# Antibody mutations against a Streptomyces winged helix protein

The target was a winged helix-turn-helix domain-containing protein from an unclassified Streptomyces.

Target sequence: MPRSLETLLGRPRAQILALLSEPASTTELAHRLNVSPPAVSQHLSVLAAAHLVDRTRHGRHVHYRQSPLGAALHTAQNDPPPHP

Starting Fv (heavy chain H: and light chain L:, each numbered sequentially): VH: QVQLLESGGKLVKPGGSLRLSCAASGFTFSEYAMIWIRQAPGKGLEWISYIFPYRNYKIYADSLMGRFTISRDNAKNSLYLQMNSLRTEDTAVYYCARLEELEIPGGWPVALFEHWGQGTLVTVSS VL: DIVMTQSPLSLPVTPGEPASISCRSSQSLQDSNGKNYLEWYLQKPGQSPQLLIYLASNRFSGVPDRFSGSGSGTDFTLKISRVEAEDAGVYYCMQVFSPKITFGGGTKVEIK

Predicted complex (target, then binder):
Amino acid sequence: MPRSLETLLGRPRAQILALLSEPASTTELAHRLNVSPPAVSQHLSVLAAAHLVDRTRHGRHVHYRQSPLGAALHTAQNDPPPHP
Amino acid sequence: QVQLLESGGKLVKPGGSLRLSCAASGFTFSEYAMIWIRQAPGKGLEWISYIFPYRNYKIYADSLMGRFTISRDNAKNSLYLQMNSLRTEDTAVYYCARLEELEIPGGWPVALFEHWGQGTLVTVSS
Amino acid sequence: DIVMTQSPLSLPVTPGEPASISCRSSQSLQDSNGKNYLEWYLQKPGQSPQLLIYLASNRFSGVPDRFSGSGSGTDFTLKISRVEAEDAGVYYCMQVFSPKITFGGGTKVEIK
């Protein structure tokens, strides 16, 4: 049950989405996931294209957080699946 | 205008402790990751630690883990480095710097350090 | 950790002449899009480091165009086309491919 998002998104992207309940930069995410920053950026690009994460800027500084859709998806992962 | 000012560097005996401060102004401190970097006399630059905003996640250089603790106080716009069990090889100028991650087209954001403090000298000697 | 190796360690230069500084990394700093996560910093005497180049070849704002960066993968070069007296100091390469950033040992440029 807690792994349903990992099945849909793959483990790295599901972990990134969960971590982005608060804002983070790619440097923080790369360290927490023990992957390269470019690999994190590729996952973030996919999540952003799916509208699951938002990118925010302060001047030139960029960081990410769950979008409203991403937050809802993350929260729903603990719900039992409905019967067909 | 972004400004960073380190303080607290002084002469300390081996085995002693010291807390460094970095006062920040001219930006929303609570939204930025901060870093400590040091430079021993006549030597190059060495990364010490990051502290990230929001959840205060901390990363330390492997060689320094356990003796140094990074912290921040967002209400005071201040970054700290608590140094314990000091050794002569910890003698260095200590810099704070602000981490920026610059967005680039088609790549991952690039970490860079535009803004550095002037440094504070820690001397560890008998 | 990614080891960064610079050469030469010391570089005396006559004003108006070019300078070239080499940096090598123990592993590739290039991502799948061809971007190279290497930066160059200058530390002038008595000052904190200042950023010159990011992504191996991009001049940071306010950096004179006599500074240029090149290279890819594991081998990188900083060139100064015509060295001026204000360019004296220690030049560092730094990798940001890893969150555990590392610096080269530095190249001291001295004006003769």

Every structure and binding effect described here was computed, not measured.

## Candidate 1

H:Glu101 to Lys replaced a glutamate that hydrogen-bonded to target Ser25, Thr26 and Thr27 and, through its backbone, to His61 and Val62. The predicted grip loosened relative to the starting design, which remained the reference (the best design so far). No reliable pose emerged. Lysine probably could not replace a carboxylate accepting several hydrogen bonds.

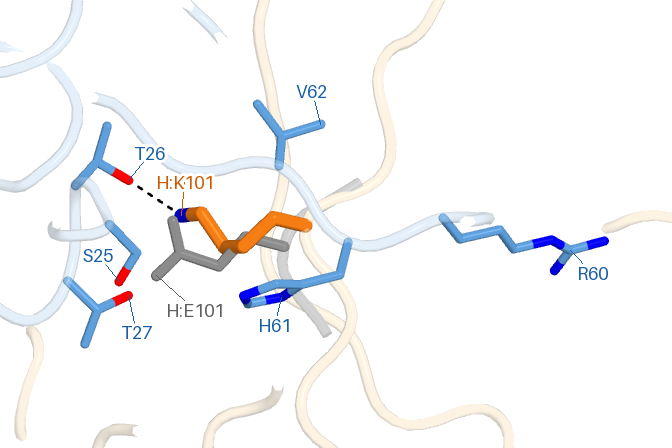
H:Glu101 to Lys near target Ser25, Thr26, Thr27 and His61, with the old side chain gray, the new one orange and target residues blue. In every panel, a dashed line is a polar contact in that particular model; some don't hold up in repeat predictions, and the text doesn't count them.

## Candidate 2

H:Phe52 to Glu removed a ring lying against target Thr27 and Glu28. Predicted binding matched the reference, and the mutation was set aside. In a shifted pose, the glutamate hydrogen-bonded to target Ser25 and touched His61, perhaps offsetting repulsion from nearby Glu28.

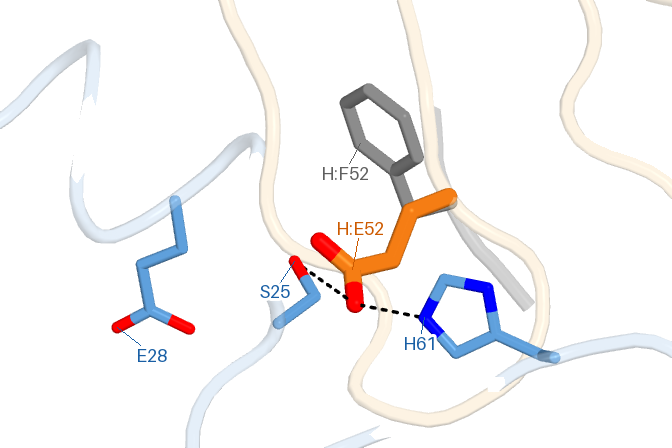
H:Phe52 to Glu near target Ser25, Glu28 and His61, with the old binder superimposed on the new pose.

## Candidate 3

H:Tyr54 to Arg, H:Trp108 to Ile and L:Ser98 to Pro came together. The tyrosine had contacted target Pro23 and the tryptophan Pro37 and Ser41, while the serine grazed Pro37. Under these mutations the predicted interface became far weaker, and all were dropped. The pose was uncertain, and no single mutation could be blamed.

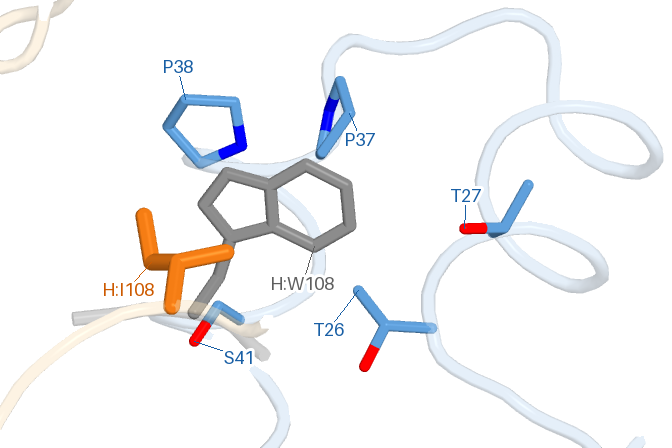
H:Trp108 to Ile near target Pro37, Pro38 and Ser41.

## Candidate 4

H:Phe52 to Pro again replaced the ring on target Thr27 and Glu28. The modelled grip loosened greatly, so phenylalanine stayed. No dependable pose was found. Since glutamate had been tolerated, proline's backbone constraint was a likelier cause than loss of the ring.

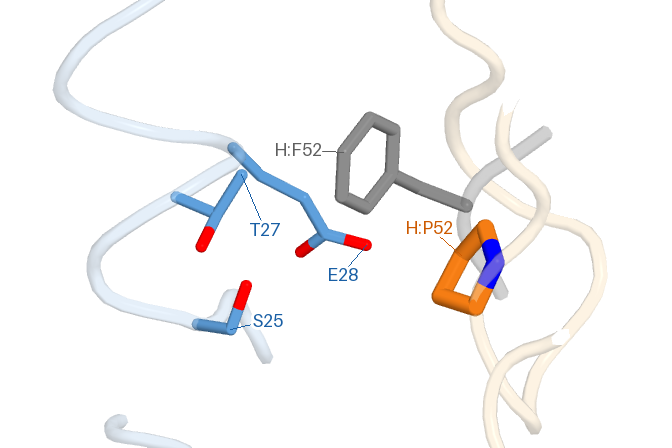
H:Phe52 to Pro near target Ser25, Thr27 and Glu28.

## Candidate 5

H:Glu100 to Gln neutralized a salt-bridge partner of target Arg60. Computed binding was equivalent to the reference, which stood. Glutamine only brushed target His61, but contacts gained elsewhere with Gln42, His63 and Tyr64 may have compensated.

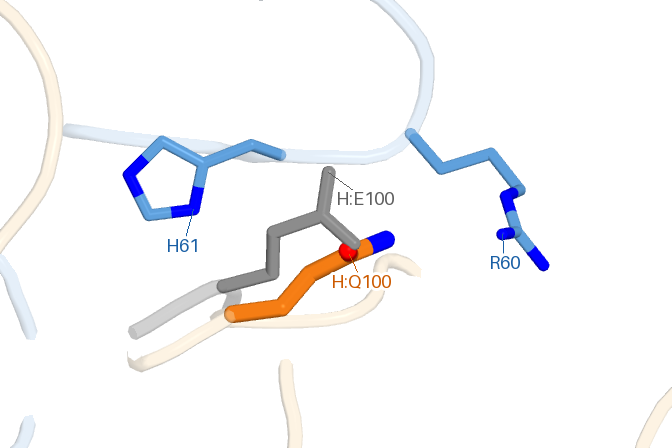
H:Glu100 to Gln near target Arg60 and His61.

## Candidate 6

H:Tyr54 to Leu exchanged the ring resting on target Pro23 for a branched side chain. The predicted interface became much weaker, and tyrosine was retained. The variant could not be placed reliably. Aromatic faces stack well on proline, which leucine may have failed to imitate.

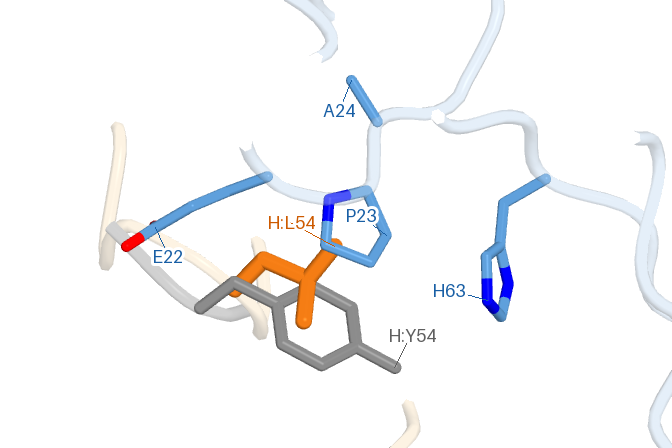
H:Tyr54 to Leu near target Glu22, Pro23 and His63, with the variant superimposed on the earlier pose.

## Candidate 7

H:Tyr32 to Leu changed a CDR-H1 residue touching target His61. The predicted grip tightened, and this candidate became the reference. Leucine kept that contact, H:Arg98 and H:Glu100 also reached target His61, and H:Pro109 met target Tyr64, although H:Glu101 lost its backbone bond to the histidine. The smaller side chain possibly let its neighbors settle closer.

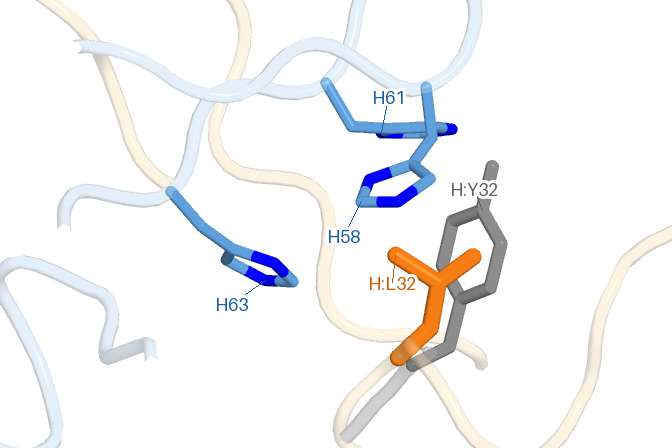
H:Tyr32 to Leu near target His58, His61 and His63.

## Candidate 8

H:Pro109 to Thr altered a CDR-H3 residue nestled against target Val62 and Tyr64. Predicted binding was better than the reference, and the mutation was carried forward. Threonine still touched target Tyr64 and hydrogen-bonded to Thr26 and Ser41, engaging Ser41 through its backbone too. Its hydroxyl probably suited these polar partners better than proline's hydrocarbon ring.

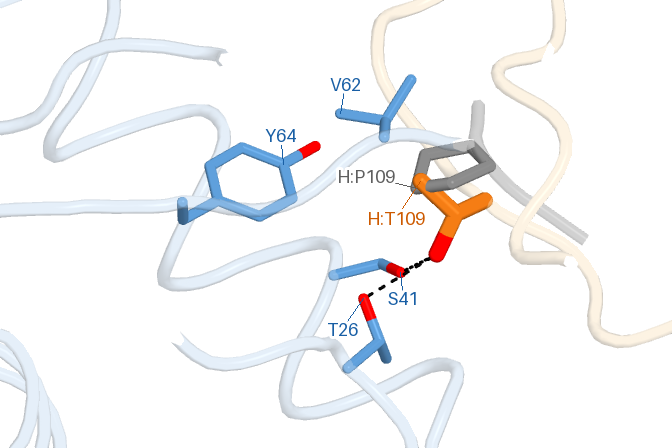
H:Pro109 to Thr near target Thr26, Ser41, Val62 and Tyr64.

## Candidate 9

H:Tyr57 to Phe removed the hydroxyl from a residue that lay across target Glu28, His31 and Arg32 and hydrogen-bonded to His31. The modelled interface became weaker, so the mutation was discarded. Phenylalanine preserved the packing, pointing to the lost hydrogen bond as the likely cost.

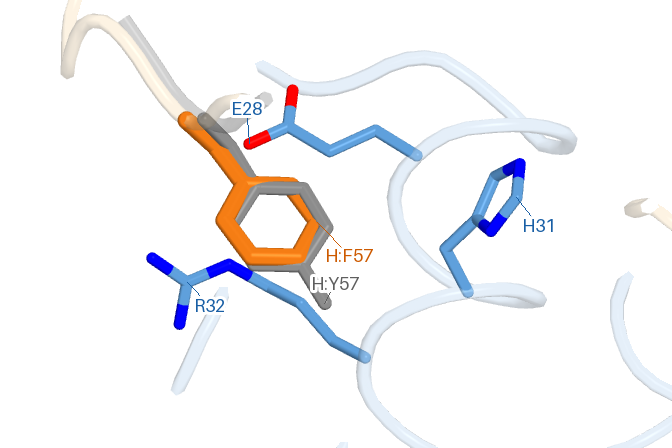
H:Tyr57 to Phe near target Glu28, His31 and Arg32.

## Candidate 10

H:Leu99 to Asp put a charge where leucine had contacted target Thr27. The computed grip loosened, and leucine stayed. Aspartate scarcely reached the threonine, and H:Glu101 lost hydrogen bonds to target His61 and the Thr27 backbone. Another carboxylate may have unsettled that network.

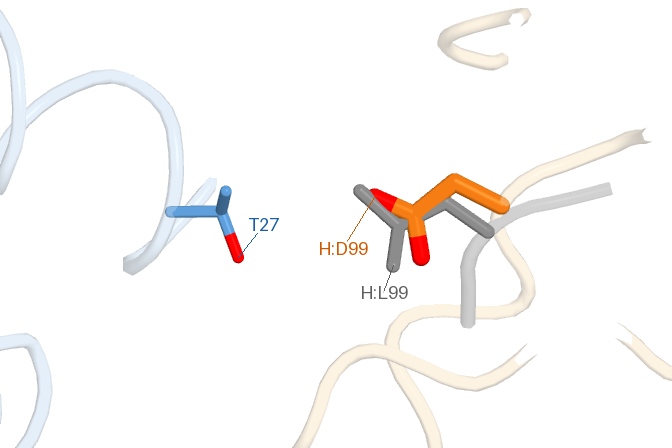
H:Leu99 to Asp near target Thr27.

## Candidate 11

L:Asp31 to Ala trimmed a CDR-L1 residue beside target Pro38. Predicted binding improved on the reference, and the mutation was kept. Alanine held the contact, while the backbones of H:Gly106 and H:Gly107 gained hydrogen bonds to target Ser45 and Arg55, respectively. A methyl group plausibly suited the nonpolar proline better than a charge did.

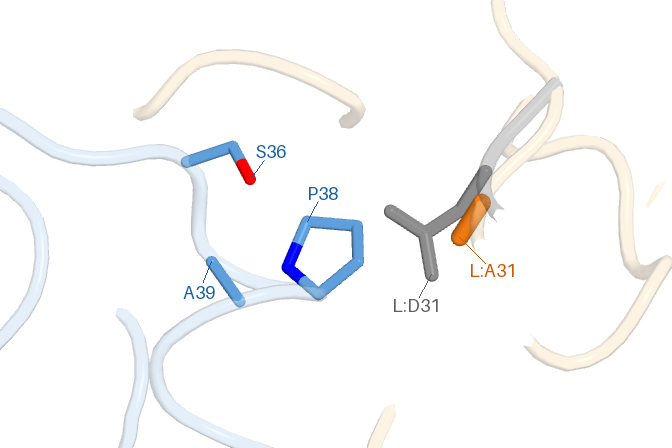
L:Asp31 to Ala near target Ser36, Pro38 and Ala39.

## Candidate 12

L:Val96 to Ser changed a residue that only skimmed target Pro37. The predicted interface became weaker, leaving the reference unchanged. Serine was equally peripheral, yet H:Gly106, H:Gly107 and H:Thr109 lost backbone hydrogen bonds to the target. Valine may have supported CDR-H3 indirectly.

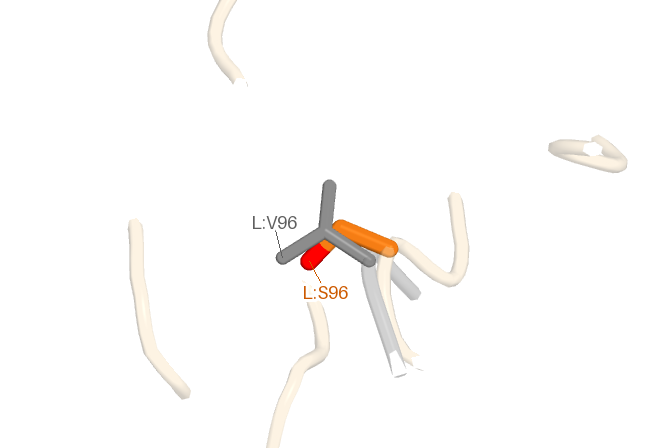
L:Val96 to Ser, with no target residue near enough to draw.

## Candidate 13

H:Gly107 to Thr, L:Tyr37 to Ala and L:Pro99 to Phe were combined. The glycine backbone had bonded to target Arg55 and Tyr64, the tyrosine had touched Pro38, and the proline Ala30, His31 and Pro37. The predicted grip loosened, and none was kept. Threonine traded those bonds for packing against target Ser45, alanine made no lasting contact, and phenylalanine missed Pro37. Any of these losses could have contributed.

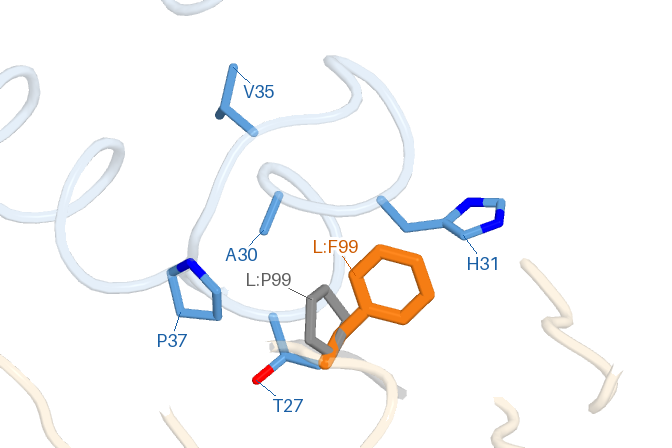
L:Pro99 to Phe near target Ala30, His31 and Pro37.

## Candidate 14

H:Thr109 to Val swapped a hydroxyl for a methyl in a residue that bonded to target Thr26, reached Ser41 through its backbone and touched Tyr64. Computed binding was worse than the reference, so threonine remained. Valine merely rested against target Thr26. Given their similar shapes, threonine's advantage probably lay in hydrogen bonding.

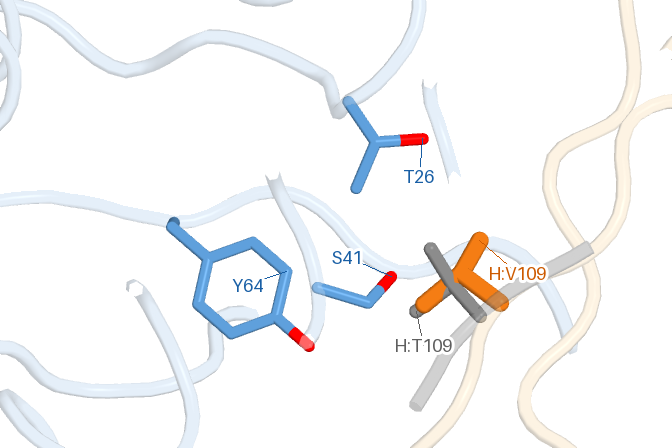
H:Thr109 to Val near target Thr26, Ser41 and Tyr64.

## Candidate 15

H:Trp108 to Tyr shrank the aromatic group covering target Pro38, Ser41 and Gln42. The predicted interface became neither stronger nor weaker, and the reference stood. Tyrosine covered the same residues, suggesting that the larger ring was unnecessary.

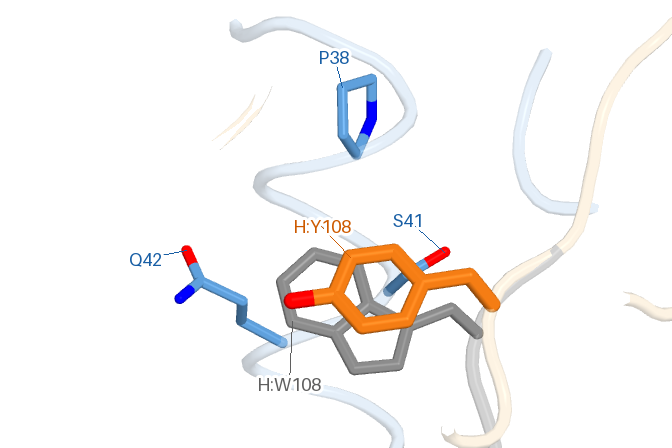
H:Trp108 to Tyr near target Pro38, Ser41 and Gln42.

## Candidate 16

H:Trp108 to Gly, L:Pro99 to Thr and L:Ile101 to Pro were made together. The tryptophan had contacted target Pro38, Ser41 and Gln42, and the proline Ala30, His31 and Pro37; the isoleucine had no persistent target contact. The modelled grip tightened, and all three entered the reference.

The glycine backbone hydrogen-bonded to target Ser45, threonine added Thr27 to its predecessor's contacts, and L:Pro101 stayed off the interface. H:Glu114 regained a salt bridge to target Arg60, while H:Gly106 and H:Gly107 lost backbone bonds. A more flexible CDR-H3 or reshaped CDR-L3 might have helped, but their contributions could not be separated.

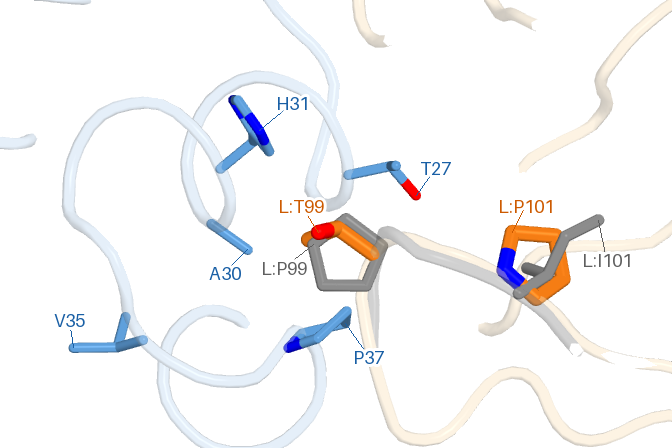
L:Pro99 to Thr and L:Ile101 to Pro, with target Thr27, Ala30, His31 and Pro37.

## Candidate 17

L:Thr99 to Val removed the hydroxyl from a residue touching target Thr27, Ala30, His31 and Pro37. Predicted binding was level with the reference, which was retained. Valine kept every contact except Thr27, so the hydroxyl seemed dispensable.

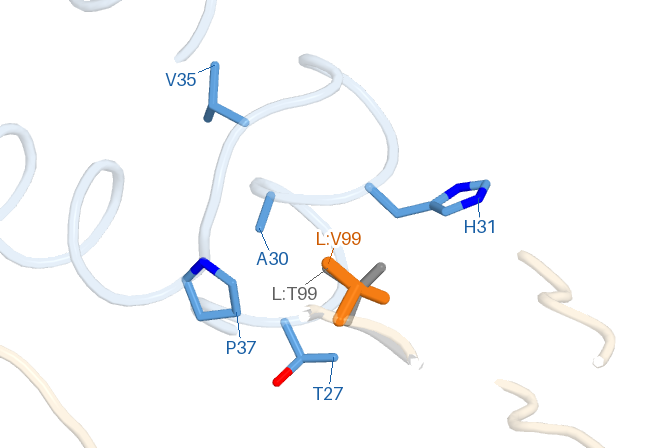
L:Thr99 to Val near target Thr27, Ala30, His31 and Pro37.

## Candidate 18

L:Thr99 to Ser removed the methyl instead, beside target Thr27, Ala30, His31 and Pro37. The computed interface became neither stronger nor weaker, and threonine stayed. Serine touched only His31, suggesting that the wider packing added little.

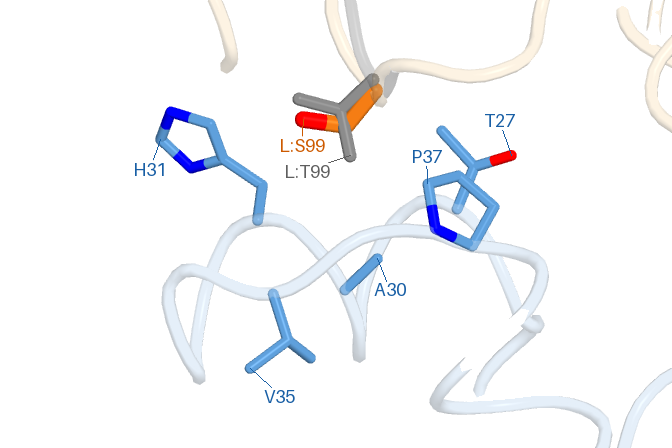
L:Thr99 to Ser near target Thr27, Ala30, His31 and Pro37.

## Final design

Candidate 16 was the best overall and was predicted to bind far better than the start. It carried H:Tyr32 to Leu, H:Trp108 to Gly, H:Pro109 to Thr, L:Asp31 to Ala, L:Pro99 to Thr and L:Ile101 to Pro.

Final sequence: VH: QVQLLESGGKLVKPGGSLRLSCAASGFTFSELAMIWIRQAPGKGLEWISYIFPYRNYKIYADSLMGRFTISRDNAKNSLYLQMNSLRTEDTAVYYCARLEELEIPGGGTVALFEHWGQGTLVTVSS VL: DIVMTQSPLSLPVTPGEPASISCRSSQSLQASNGKNYLEWYLQKPGQSPQLLIYLASNRFSGVPDRFSGSGSGTDFTLKISRVEAEDAGVYYCMQVFSTKPTFGGGTKVEIK

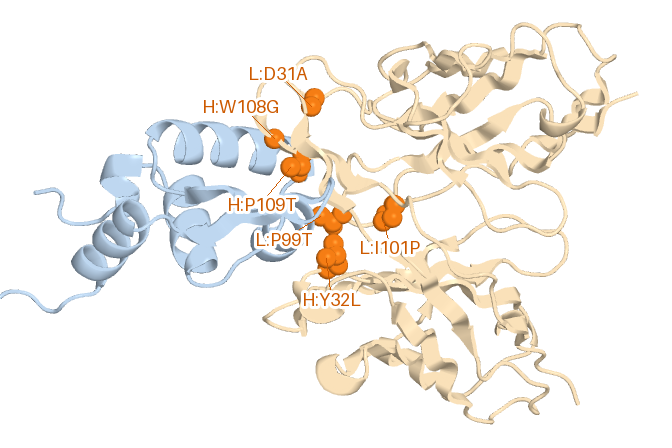
The final complex, with the target pale blue, the binder pale orange and side chains differing from the start as orange spheres.

## What the predictions favored

In CDR-H3, the predictions favored hydrogen-bonding partners for the target's polar groups: a carboxylate at H:101 by target Thr27 and a hydroxyl at H:109 by target Thr26. In CDR-H2, they favored tyrosines, with H:Tyr54 against target Pro23 and H:Tyr57 bonded to target His31. Smaller nonpolar residues were preferred at H:32 (leucine, by target His61) and L:31 (alanine, by target Pro38).

Modelled salt bridges linked H:Arg55 to target Glu22 and Glu28, H:Glu103 to target Arg55 and Arg57, and H:Glu114 to target Arg60, though these positions were never mutated. L:99 tolerated threonine, valine or serine, and H:108 accepted tyrosine or, alongside two light-chain mutations, glycine.

The predictions argued against reversing the charge at H:101, placing proline at H:52 or leucine at H:54, and removing the hydroxyl at H:57 or H:109. They also disfavored aspartate for H:Leu99 and serine for L:Val96, hydrophobic residues that may have supported the binding loops despite little target contact.